Edits at a binder interface on a DUF2958 domain, round by round

Our target today is a bacterial protein, the DUF2958 domain-containing protein, or one domain of it.

Target sequence: MSRLLTEELSRSLPKLRAQERSEDPIVHAIFFFPLSDWKWFVTEGERNGNDVTFFGYVEGFEAELGHFTLSELGGVDIDGFKIERVEDFEPAPLQHCLELHSGRSRTSG

Starting binder, an 85-residue minibinder: EARLNLTDKEKKEEVYRELFREFMRGLKAKYEERGEGSNPSRRIQFLQEFTDALEVLLRAIRDADDEEEAIERLEEVFDALLAAQ

Modelled complex:
Amino acid sequence: MSRLLTEELSRSLPKLRAQERSEDPIVHAIFFFPLSDWKWFVTEGERNGNDVTFFGYVEGFEAELGHFTLSELGGVDIDGFKIERVEDFEPAPLQHCLELHSGRSRTSG
Amino acid sequence: EARLNLTDKEKKEEVYRELFREFMRGLKAKYEERGEGSNPSRRIQFLQEFTDALEVLLRAIRDADDEEEAIERLEEVFDALLAAQ
Repeated sequence: MSRLLTEELSRSLPKLRAQERSEDPIVHAIFFFPLSDWKWFVTEGERNGNDVTFFGYVEGFEAELGHFTLSELGGVDIDGFKIERVEDFEPAPLQHCLELHSGRSRTSG
Repeated sequence: EARLNLTDKEKKEEVYRELFREFMRGLKAKYEERGEGSNPSRRIQFLQEFTDALEVLLRAIRDADDEEEAIERLEEVFDALLAAQ
């Protein structure tokens, strides 16, 4: 298992499209790149050959739903800075996660 | 020594965060001129492009004698990398 996809997450993560009809899907993990404000709020994931395809809400240049893979995230290494996983994260609805973890602007509660 | 190491790491991380912000801002602006700035399939590709570019930028910084020279070298490499896009 990788440091982003633990065995626990791999077993608990809903399959792709499992939350397709939800207006506020449950986020099961948050990935982030420490040199940026970019975040990946993971709602679903599924093995795809030797890789894993995730689906979730991505805060990058734009904030939008999209697919991304474990290999793509795991391939980022800038002078030892890598994409990391939020520790001690408890699954919660996307809207709640955005209030707590979104960008650089949500520090007051 | 612990203070020195922490300070160096914090300065390094701060520099890299500024480089990332400026490089991504430059890329986004360039792609918005082309009508491609919000293309979701490019998110990871931009990170990969930054990773490759940063290796060049880090080499330029490592060879610089002081902060002003490092900034000048960064601007030259940064402009060249964006022009190549």

Everything I say about structure or binding is a computational inference; none of it has been observed in an experiment.

Round one tries a single swap, p.Thr51Lys, in the binder's second helix. It scores above the start and becomes the incumbent. The start has no reliably placed pose, so we can't say what Thr51 does there. In the new model, Lys51 hydrogen-bonds through its side chain to the backbone of the target's Asp77, and lies against Asp77 and Ile78. A plausible reason for the gain is reach: lysine is longer than threonine and still polar at its tip.

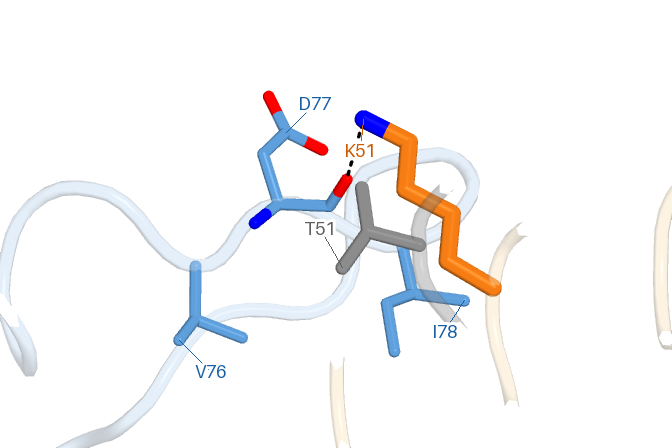
Close-up of p.Thr51Lys, with the old side chain in gray, the new one in orange and the target's residues, Val76, Asp77 and Ile78, in blue. In every panel, a dashed line is a polar contact in that particular model; only those that persist from model to model count as bonds in the text.

The next round makes three swaps together: p.Tyr16Phe and p.Lys28Glu in the first helix, and p.Ile44Phe in the second. The result is level with the incumbent, which stays. Tyr16 touches the target's Leu35, Asp79 and Phe81 and hydrogen-bonds to Asp79; Phe16 keeps only Leu35. Residue 28 sits against the target's Phe61 either way. At 44, isoleucine touches Glu72, while phenylalanine spreads over Trp40, Phe68, Glu72, Leu73 and Val76. The whole pose also shifts, costing binder Lys12 its salt bridge with Asp79 and giving binder Arg21 one with Asp37. Perhaps gains and losses cancel, but the three swaps can't be separated.

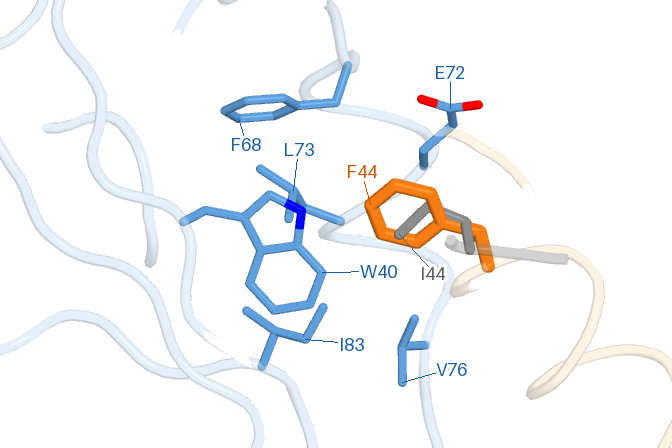
Close-up of p.Ile44Phe, with the target's Trp40, Phe68, Glu72, Leu73, Val76 and Ile83.

Now p.Asn39Ser, in the loop between the helices, together with p.Arg59Lys, in helix two. The pair is a better predicted binder, and is carried forward. Yet neither position holds a lasting contact with the target, before or after. What changes is nearby: binder Pro40 now rests on the target's Val58 and Gly66, and binder Arg43 on Trp38. The contacts don't tell us why that should follow from these swaps, or which of them matters.

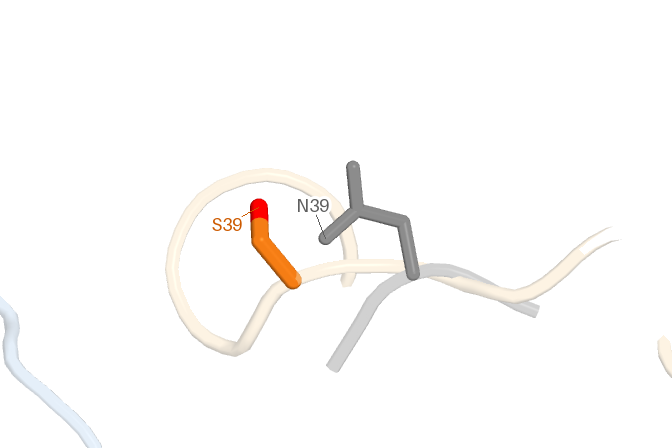
Close-up of p.Asn39Ser, where no target residue is close enough to be drawn.

Round four is p.Arg17Met, in helix one. On its own, it neither helps nor hurts in the prediction, so the incumbent holds. Arg17 does several jobs: its side chain hydrogen-bonds to the backbone of the target's Pro34, lies along Leu35 and Ser36, and forms a salt bridge with Asp37. Met17 retains only the contact with Leu35, as we'd expect of an uncharged side chain. Why isn't that costly? The pose shifts, and binder Phe20, Arg21 and Met24 pick up contacts with Leu35 or Ser36, which may make up the difference.

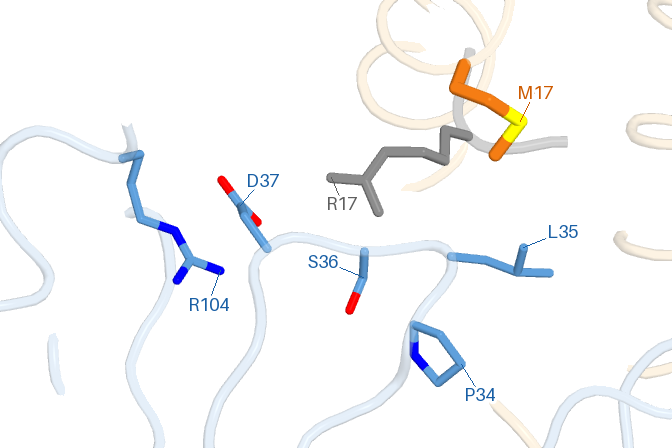
Close-up of p.Arg17Met, with the target's Pro34, Leu35, Ser36, Asp37 and Arg104.

Position 17 returns in the next round as p.Arg17Lys, alongside p.Arg43Gln in helix two and p.Asp66Thr in a loop. This trio is predicted to bind better than the incumbent, and replaces it. Lys17 touches the target's Leu35 but sits near Arg106, another positive charge. Arg43 has salt bridges with the target's Glu62 and Glu64. Gln43 can't form those, but it still lies against Trp38, Phe61 and Glu62, and its side chain hydrogen-bonds to Glu64 and to the backbone of Phe61 and Glu62. Residue 66 has no lasting contact either way. My inference is that glutamine, polar but uncharged, can satisfy this stretch by hydrogen bonding alone. The credit, though, belongs to the group.

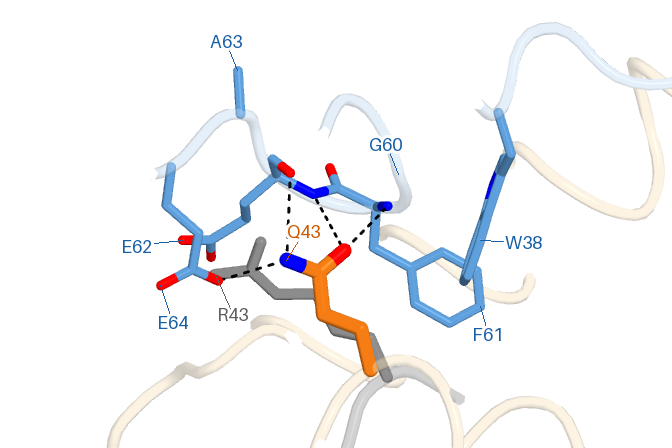
Close-up of p.Arg43Gln, with the target's Trp38, Gly60, Phe61, Glu62, Ala63 and Glu64.

Round six stays in helix two: p.Gln48Leu, p.Lys51Gln and p.Arg62Lys. Together they are expected to enhance affinity, and the new design is the incumbent. Gln48 hydrogen-bonds to the backbone of the target's Gly75 and touches Val76; Leu48 gives up the bond and rests on both residues. Gln51 keeps the bond to the backbone of Asp77, adds one to that of Gly75, and lies along Val76, Asp77 and Ile78. At 62, the salt bridge with Asp79 survives the change from arginine to lysine. Leucine's nonpolar side chain plausibly suits Val76, though no single swap is isolated here.

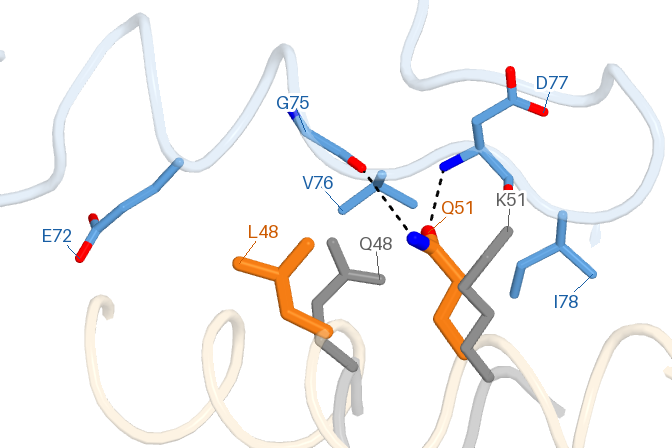
Close-up of p.Lys51Gln and p.Gln48Leu, with the target's Glu72, Gly75, Val76, Asp77 and Ile78.

Next, one swap: p.Leu47Met, again in helix two. It scores below the incumbent and is dropped. That's awkward to explain, because Leu47 only grazes the target's Trp38, while Met47 makes fuller contact with Trp38 and Val76. Meanwhile, in helix one, binder Lys17 loses Phe81, and binder Arg21 trades its hydrogen bond to the backbone of Pro34 for a salt bridge with Asp37. Local contact improves and the prediction worsens, so the contacts leave this one unexplained.

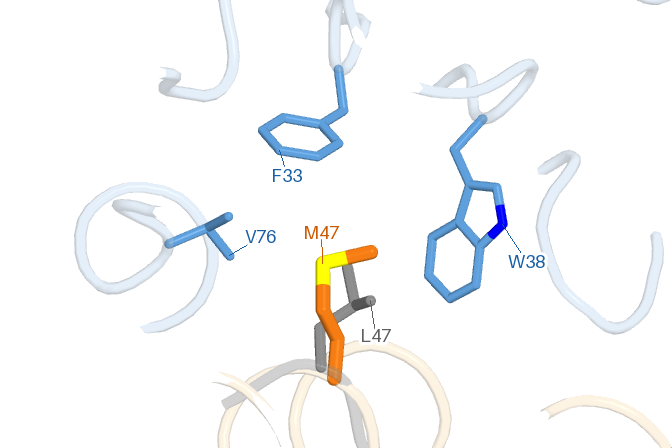
Close-up of p.Leu47Met, with the target's Phe33, Trp38 and Val76.

Now to the start of helix two, and p.Ser41Glu. This single swap is predicted to bind far worse, and the incumbent stays. Ser41 is small but busy: its side chain hydrogen-bonds to the backbone of the target's His67 and also to Glu72. Glu41 loses both bonds and merely brushes those residues. Glutamate is bulkier than serine, and a likely reading is that this tight spot has no good place for it.

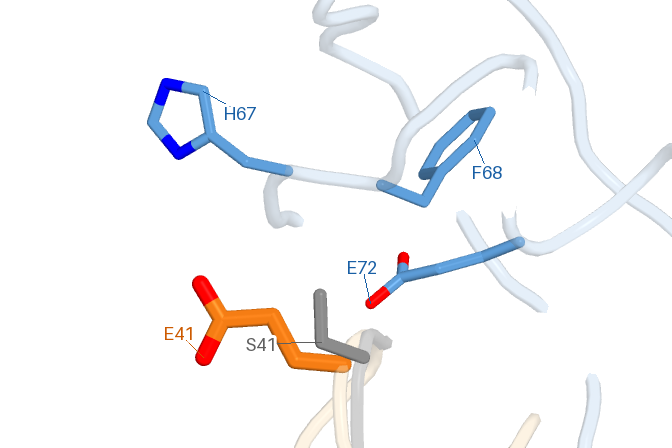
Close-up of p.Ser41Glu, with the target's His67, Phe68 and Glu72.

Position 41 comes up again, as p.Ser41Asn, with p.Glu13Ala and p.Arg25His in helix one. The outcome is a much poorer predicted binder, so nothing is kept. Asn41, like Glu41, loses the hydrogen bonds to His67 and Glu72 and makes only faint contact. Arg25 has a salt bridge with the target's Asp37, and His25 has nothing lasting in its place. Glu13 hardly meets Phe81 to begin with, and Ala13 doesn't meet it at all. The lost hydrogen bonds and the lost salt bridge could both contribute; this round can't divide the blame.

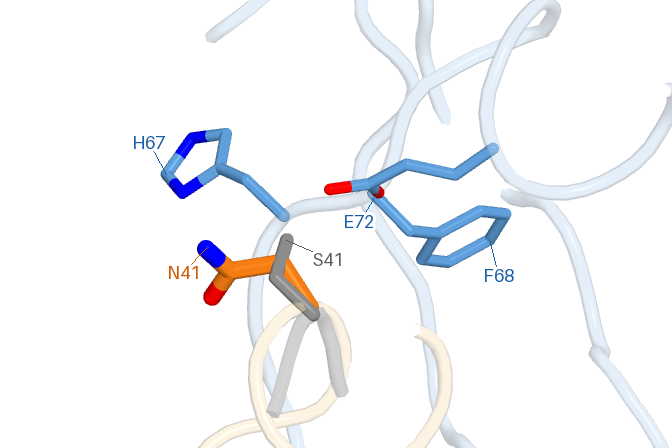
Close-up of p.Ser41Asn, with the target's His67, Phe68 and Glu72.

Round ten pairs neighbours: p.Pro40Glu and p.Ser41Arg. Together they are expected to hurt badly, and the incumbent remains. Pro40 nestles against the target's Val58, Glu64, Leu65, Gly66 and Phe68, and Glu40 keeps none of that. Arg41 gives up serine's hydrogen bonds for a faint touch on Glu64. One plausible factor is that a negative charge at 40 is a poor match for a largely nonpolar patch with the target's own Glu64 beside it. We can't say how much of the damage comes from each swap.

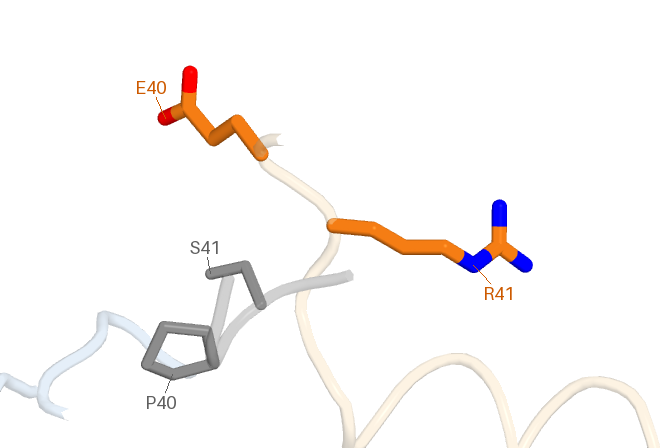
Close-up of p.Pro40Glu and p.Ser41Arg, with the old binder laid onto the new pose and no target residue close enough to be drawn.

Position 40 is tried again, now as p.Pro40Ala, with p.Glu32Arg at the end of helix one and p.Leu47Val in helix two. The combination scores above the incumbent and takes its place. Glu32 sits near the target's Glu62, two negative charges facing each other; Arg32 makes a salt bridge with it instead. That reversal of charge is the clearest candidate for the gain. Ala40 touches less than proline did, keeping Val58 and Gly66. Val47 rests on Trp38 and Val76, where Leu47 only skims Trp38. Since the three arrive together, they share the credit.

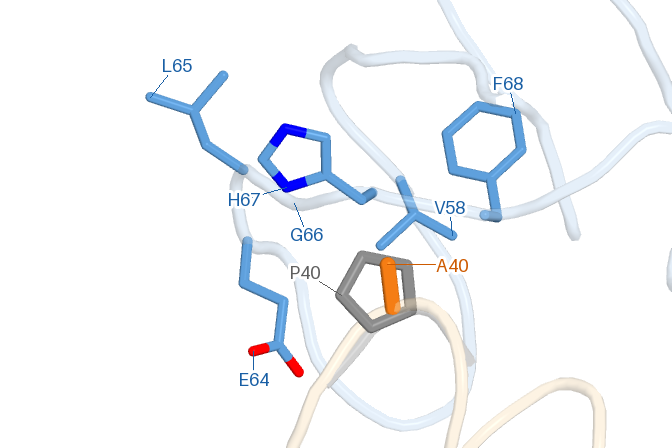
Close-up of p.Pro40Ala, with the target's Val58, Glu64, Leu65, Gly66, His67 and Phe68.

Then p.Gln43Trp, alone, in the middle of the interface. It is predicted to bind far worse, and the incumbent stands. Gln43 lies against the target's Trp38 and Glu62, and its side chain hydrogen-bonds to Glu64 and to the backbone of Phe61 and Glu62. For Trp43 there is no trustworthy pose, so we have no new contacts to compare. Tryptophan is much bulkier than glutamine, and may simply not fit among those partners.

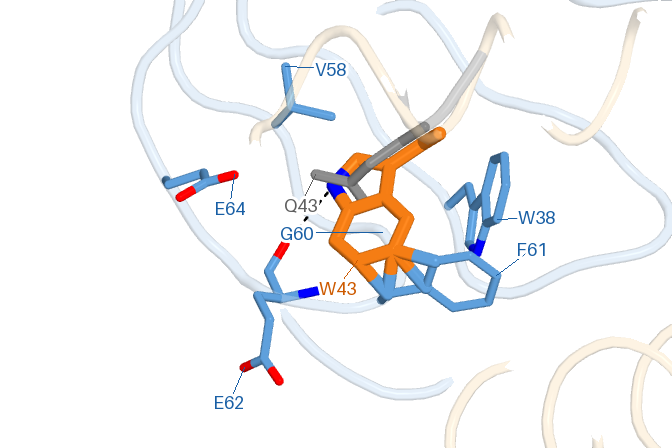
Close-up of p.Gln43Trp, with the target's Trp38, Val58, Gly60, Phe61, Glu62 and Glu64.

The following round combines p.Glu13Leu in helix one with p.Gln45Arg and p.Leu58Val in helix two. It falls far below the incumbent, and is discarded. On paper the edited positions look healthy. Arg45 replaces glutamine's hydrogen bond to the target's Glu72 with a salt bridge, and Val58 holds Ile78 and Phe81 while adding Asp79. Residue 13 is marginal either way. Binder Lys17 and Arg21 do lose contacts in helix one, but nothing here accounts for so large a drop.

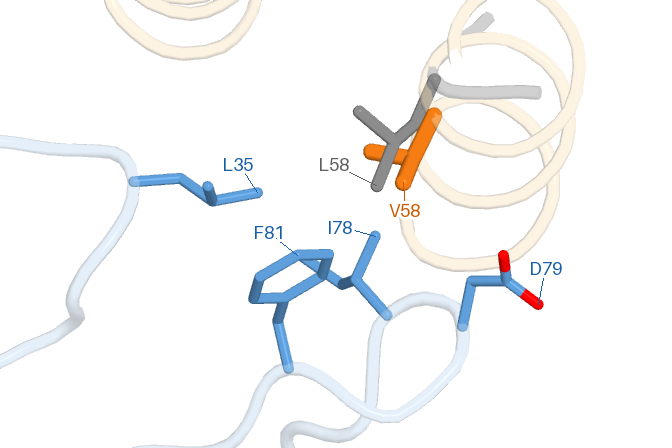
Close-up of p.Leu58Val, with the target's Leu35, Ile78, Asp79 and Phe81.

Next come p.Tyr16Leu in helix one and p.Asp63Ala in helix two. This pair is a poorer predicted binder, and the incumbent stays. Leu16 actually touches more than Tyr16 does, meeting the target's Leu35 and Phe81 where tyrosine only glances at Phe81. Residue 63 has no lasting contact before or after. Again binder Lys17 loses Phe81, and Arg21 swaps its bond to the Pro34 backbone for a salt bridge with Asp37. The contacts at the edited sites don't explain the decline.

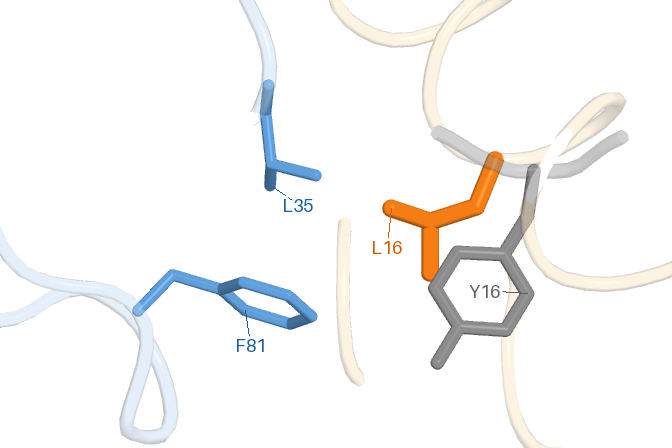
Close-up of p.Tyr16Leu, with the target's Leu35 and Phe81.

Another trio: p.Lys30Ile in helix one, with p.Phe50Gln and p.Glu55Thr in helix two. It is expected to help, and becomes the incumbent. Positions 30 and 50 have no lasting contact with the target in either version. Glu55 touches the target's Asp79 despite sharing its negative charge; Thr55 keeps the touch without the charge. Relief of that repulsion is a reasonable inference, although the other two swaps may contribute in ways the contacts don't show.

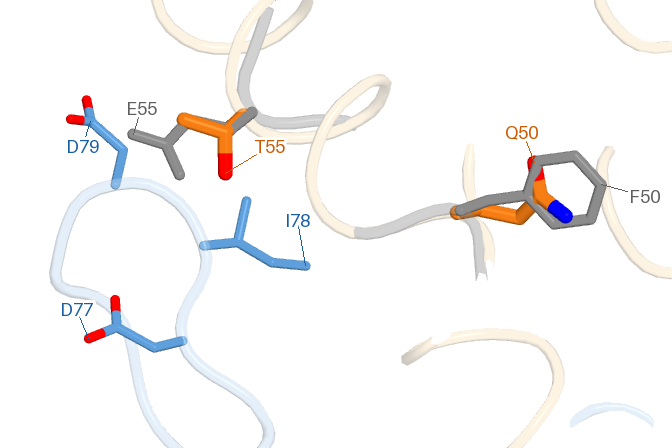
Close-up of p.Glu55Thr and p.Phe50Gln, with the target's Asp77, Ile78 and Asp79.

We go back to helix one for p.Glu13Asp and p.Leu27Ser. The prediction is essentially unchanged, so the incumbent keeps its place. Asp13 loses a contact with the target's Phe81 that was slight anyway. Leu27 and Ser27 both rest against Phe61. Serine is smaller and more polar, so one might expect a penalty; perhaps the contact that remains is enough.

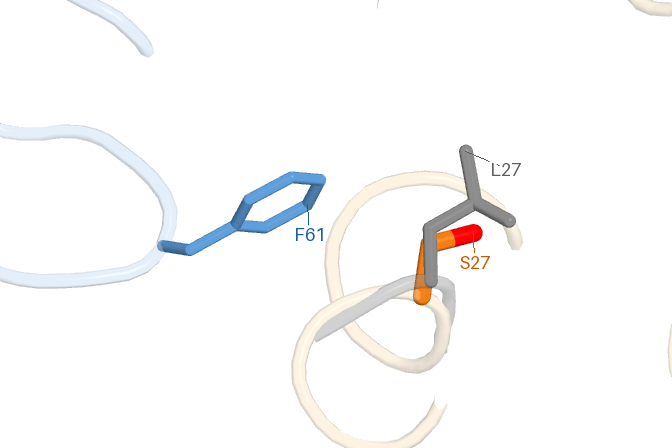
Close-up of p.Leu27Ser, with the target's Phe61.

The round after that has p.Phe20Val, p.Arg21Lys and p.Tyr31Phe, all in helix one. The trio is predicted to bind worse, and the incumbent is retained. Phe20 spans the target's Leu35 and Ile78, while the smaller Val20 reaches only Leu35. Lys21 loses arginine's hydrogen bond to the backbone of Pro34 but gains a salt bridge with Asp37. Residue 31 stays on Phe61 with or without its hydroxyl. The shrinkage at 20 may be part of the problem, but it isn't tested alone.

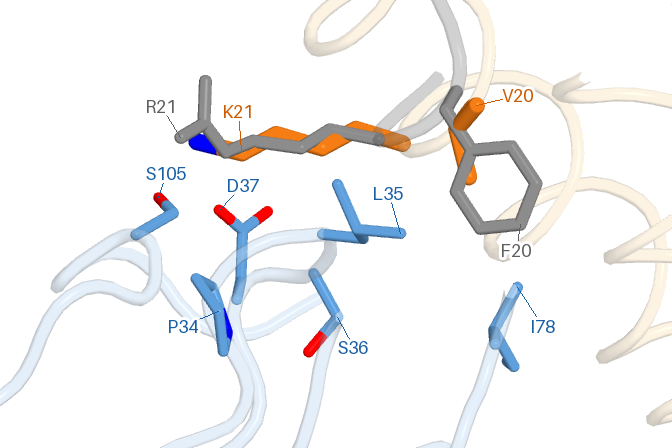
Close-up of p.Arg21Lys and p.Phe20Val, with the target's Pro34, Leu35, Ser36, Asp37, Ile78 and Ser105.

That leaves the design from the p.Lys30Ile, p.Phe50Gln and p.Glu55Thr round as the overall best, predicted to bind far better than the start, and with a confidently modelled interface.

Final design: EARLNLTDKEKKEEVYKELFREFMRGLKAIYRERGEGSSASRQIQFVLEQQDALTVLLKAIKDADTEEEAIERLEEVFDALLAAQ

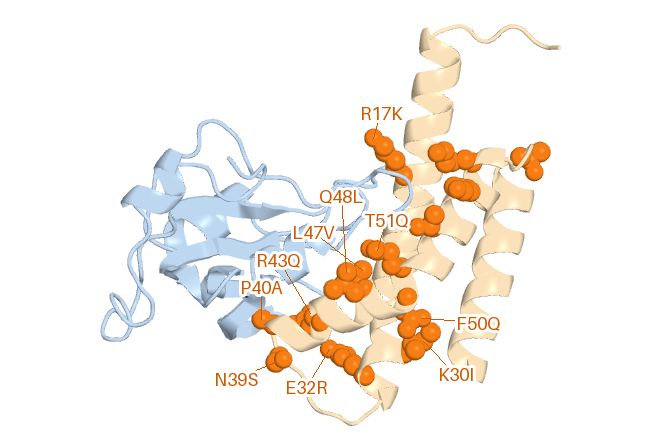
The whole final complex, with the target in pale blue, the binder in pale orange, and the side chains that differ from the start as orange spheres.

So what does this target want from a binder, as far as the predictions go? At 41 they favor a small, hydrogen-bonding serine, which meets His67 and Glu72. Glutamate fails there alone, and asparagine and arginine fail in company. At 43 they favor glutamine, reaching Glu64 and the backbone of Phe61 and Glu62; tryptophan is to be avoided. At 51, a long polar side chain suits the backbone around Asp77: lysine helps alone, and glutamine does well within a group.

Around these sit smaller, nonpolar side chains: alanine at 40, valine at 47 and leucine at 48. All three come from mixed rounds, so hold them loosely, but methionine at 47 does worse by itself, and glutamate at 40 belongs to a round that fails badly. In helix one, Phe20 covers Leu35 and Ile78, and looks worth keeping.

Charge is the other theme. The target shows acidic residues at Asp37, Glu62 and Asp79, and the final model meets them with Arg25, Arg32 and Lys62. The predictions favor positive charge there and advise against negative charge at 32 and 55, with the caution that those swaps were never tested alone. Nor is more contact a guarantee: Met47 gains contact and still scores lower.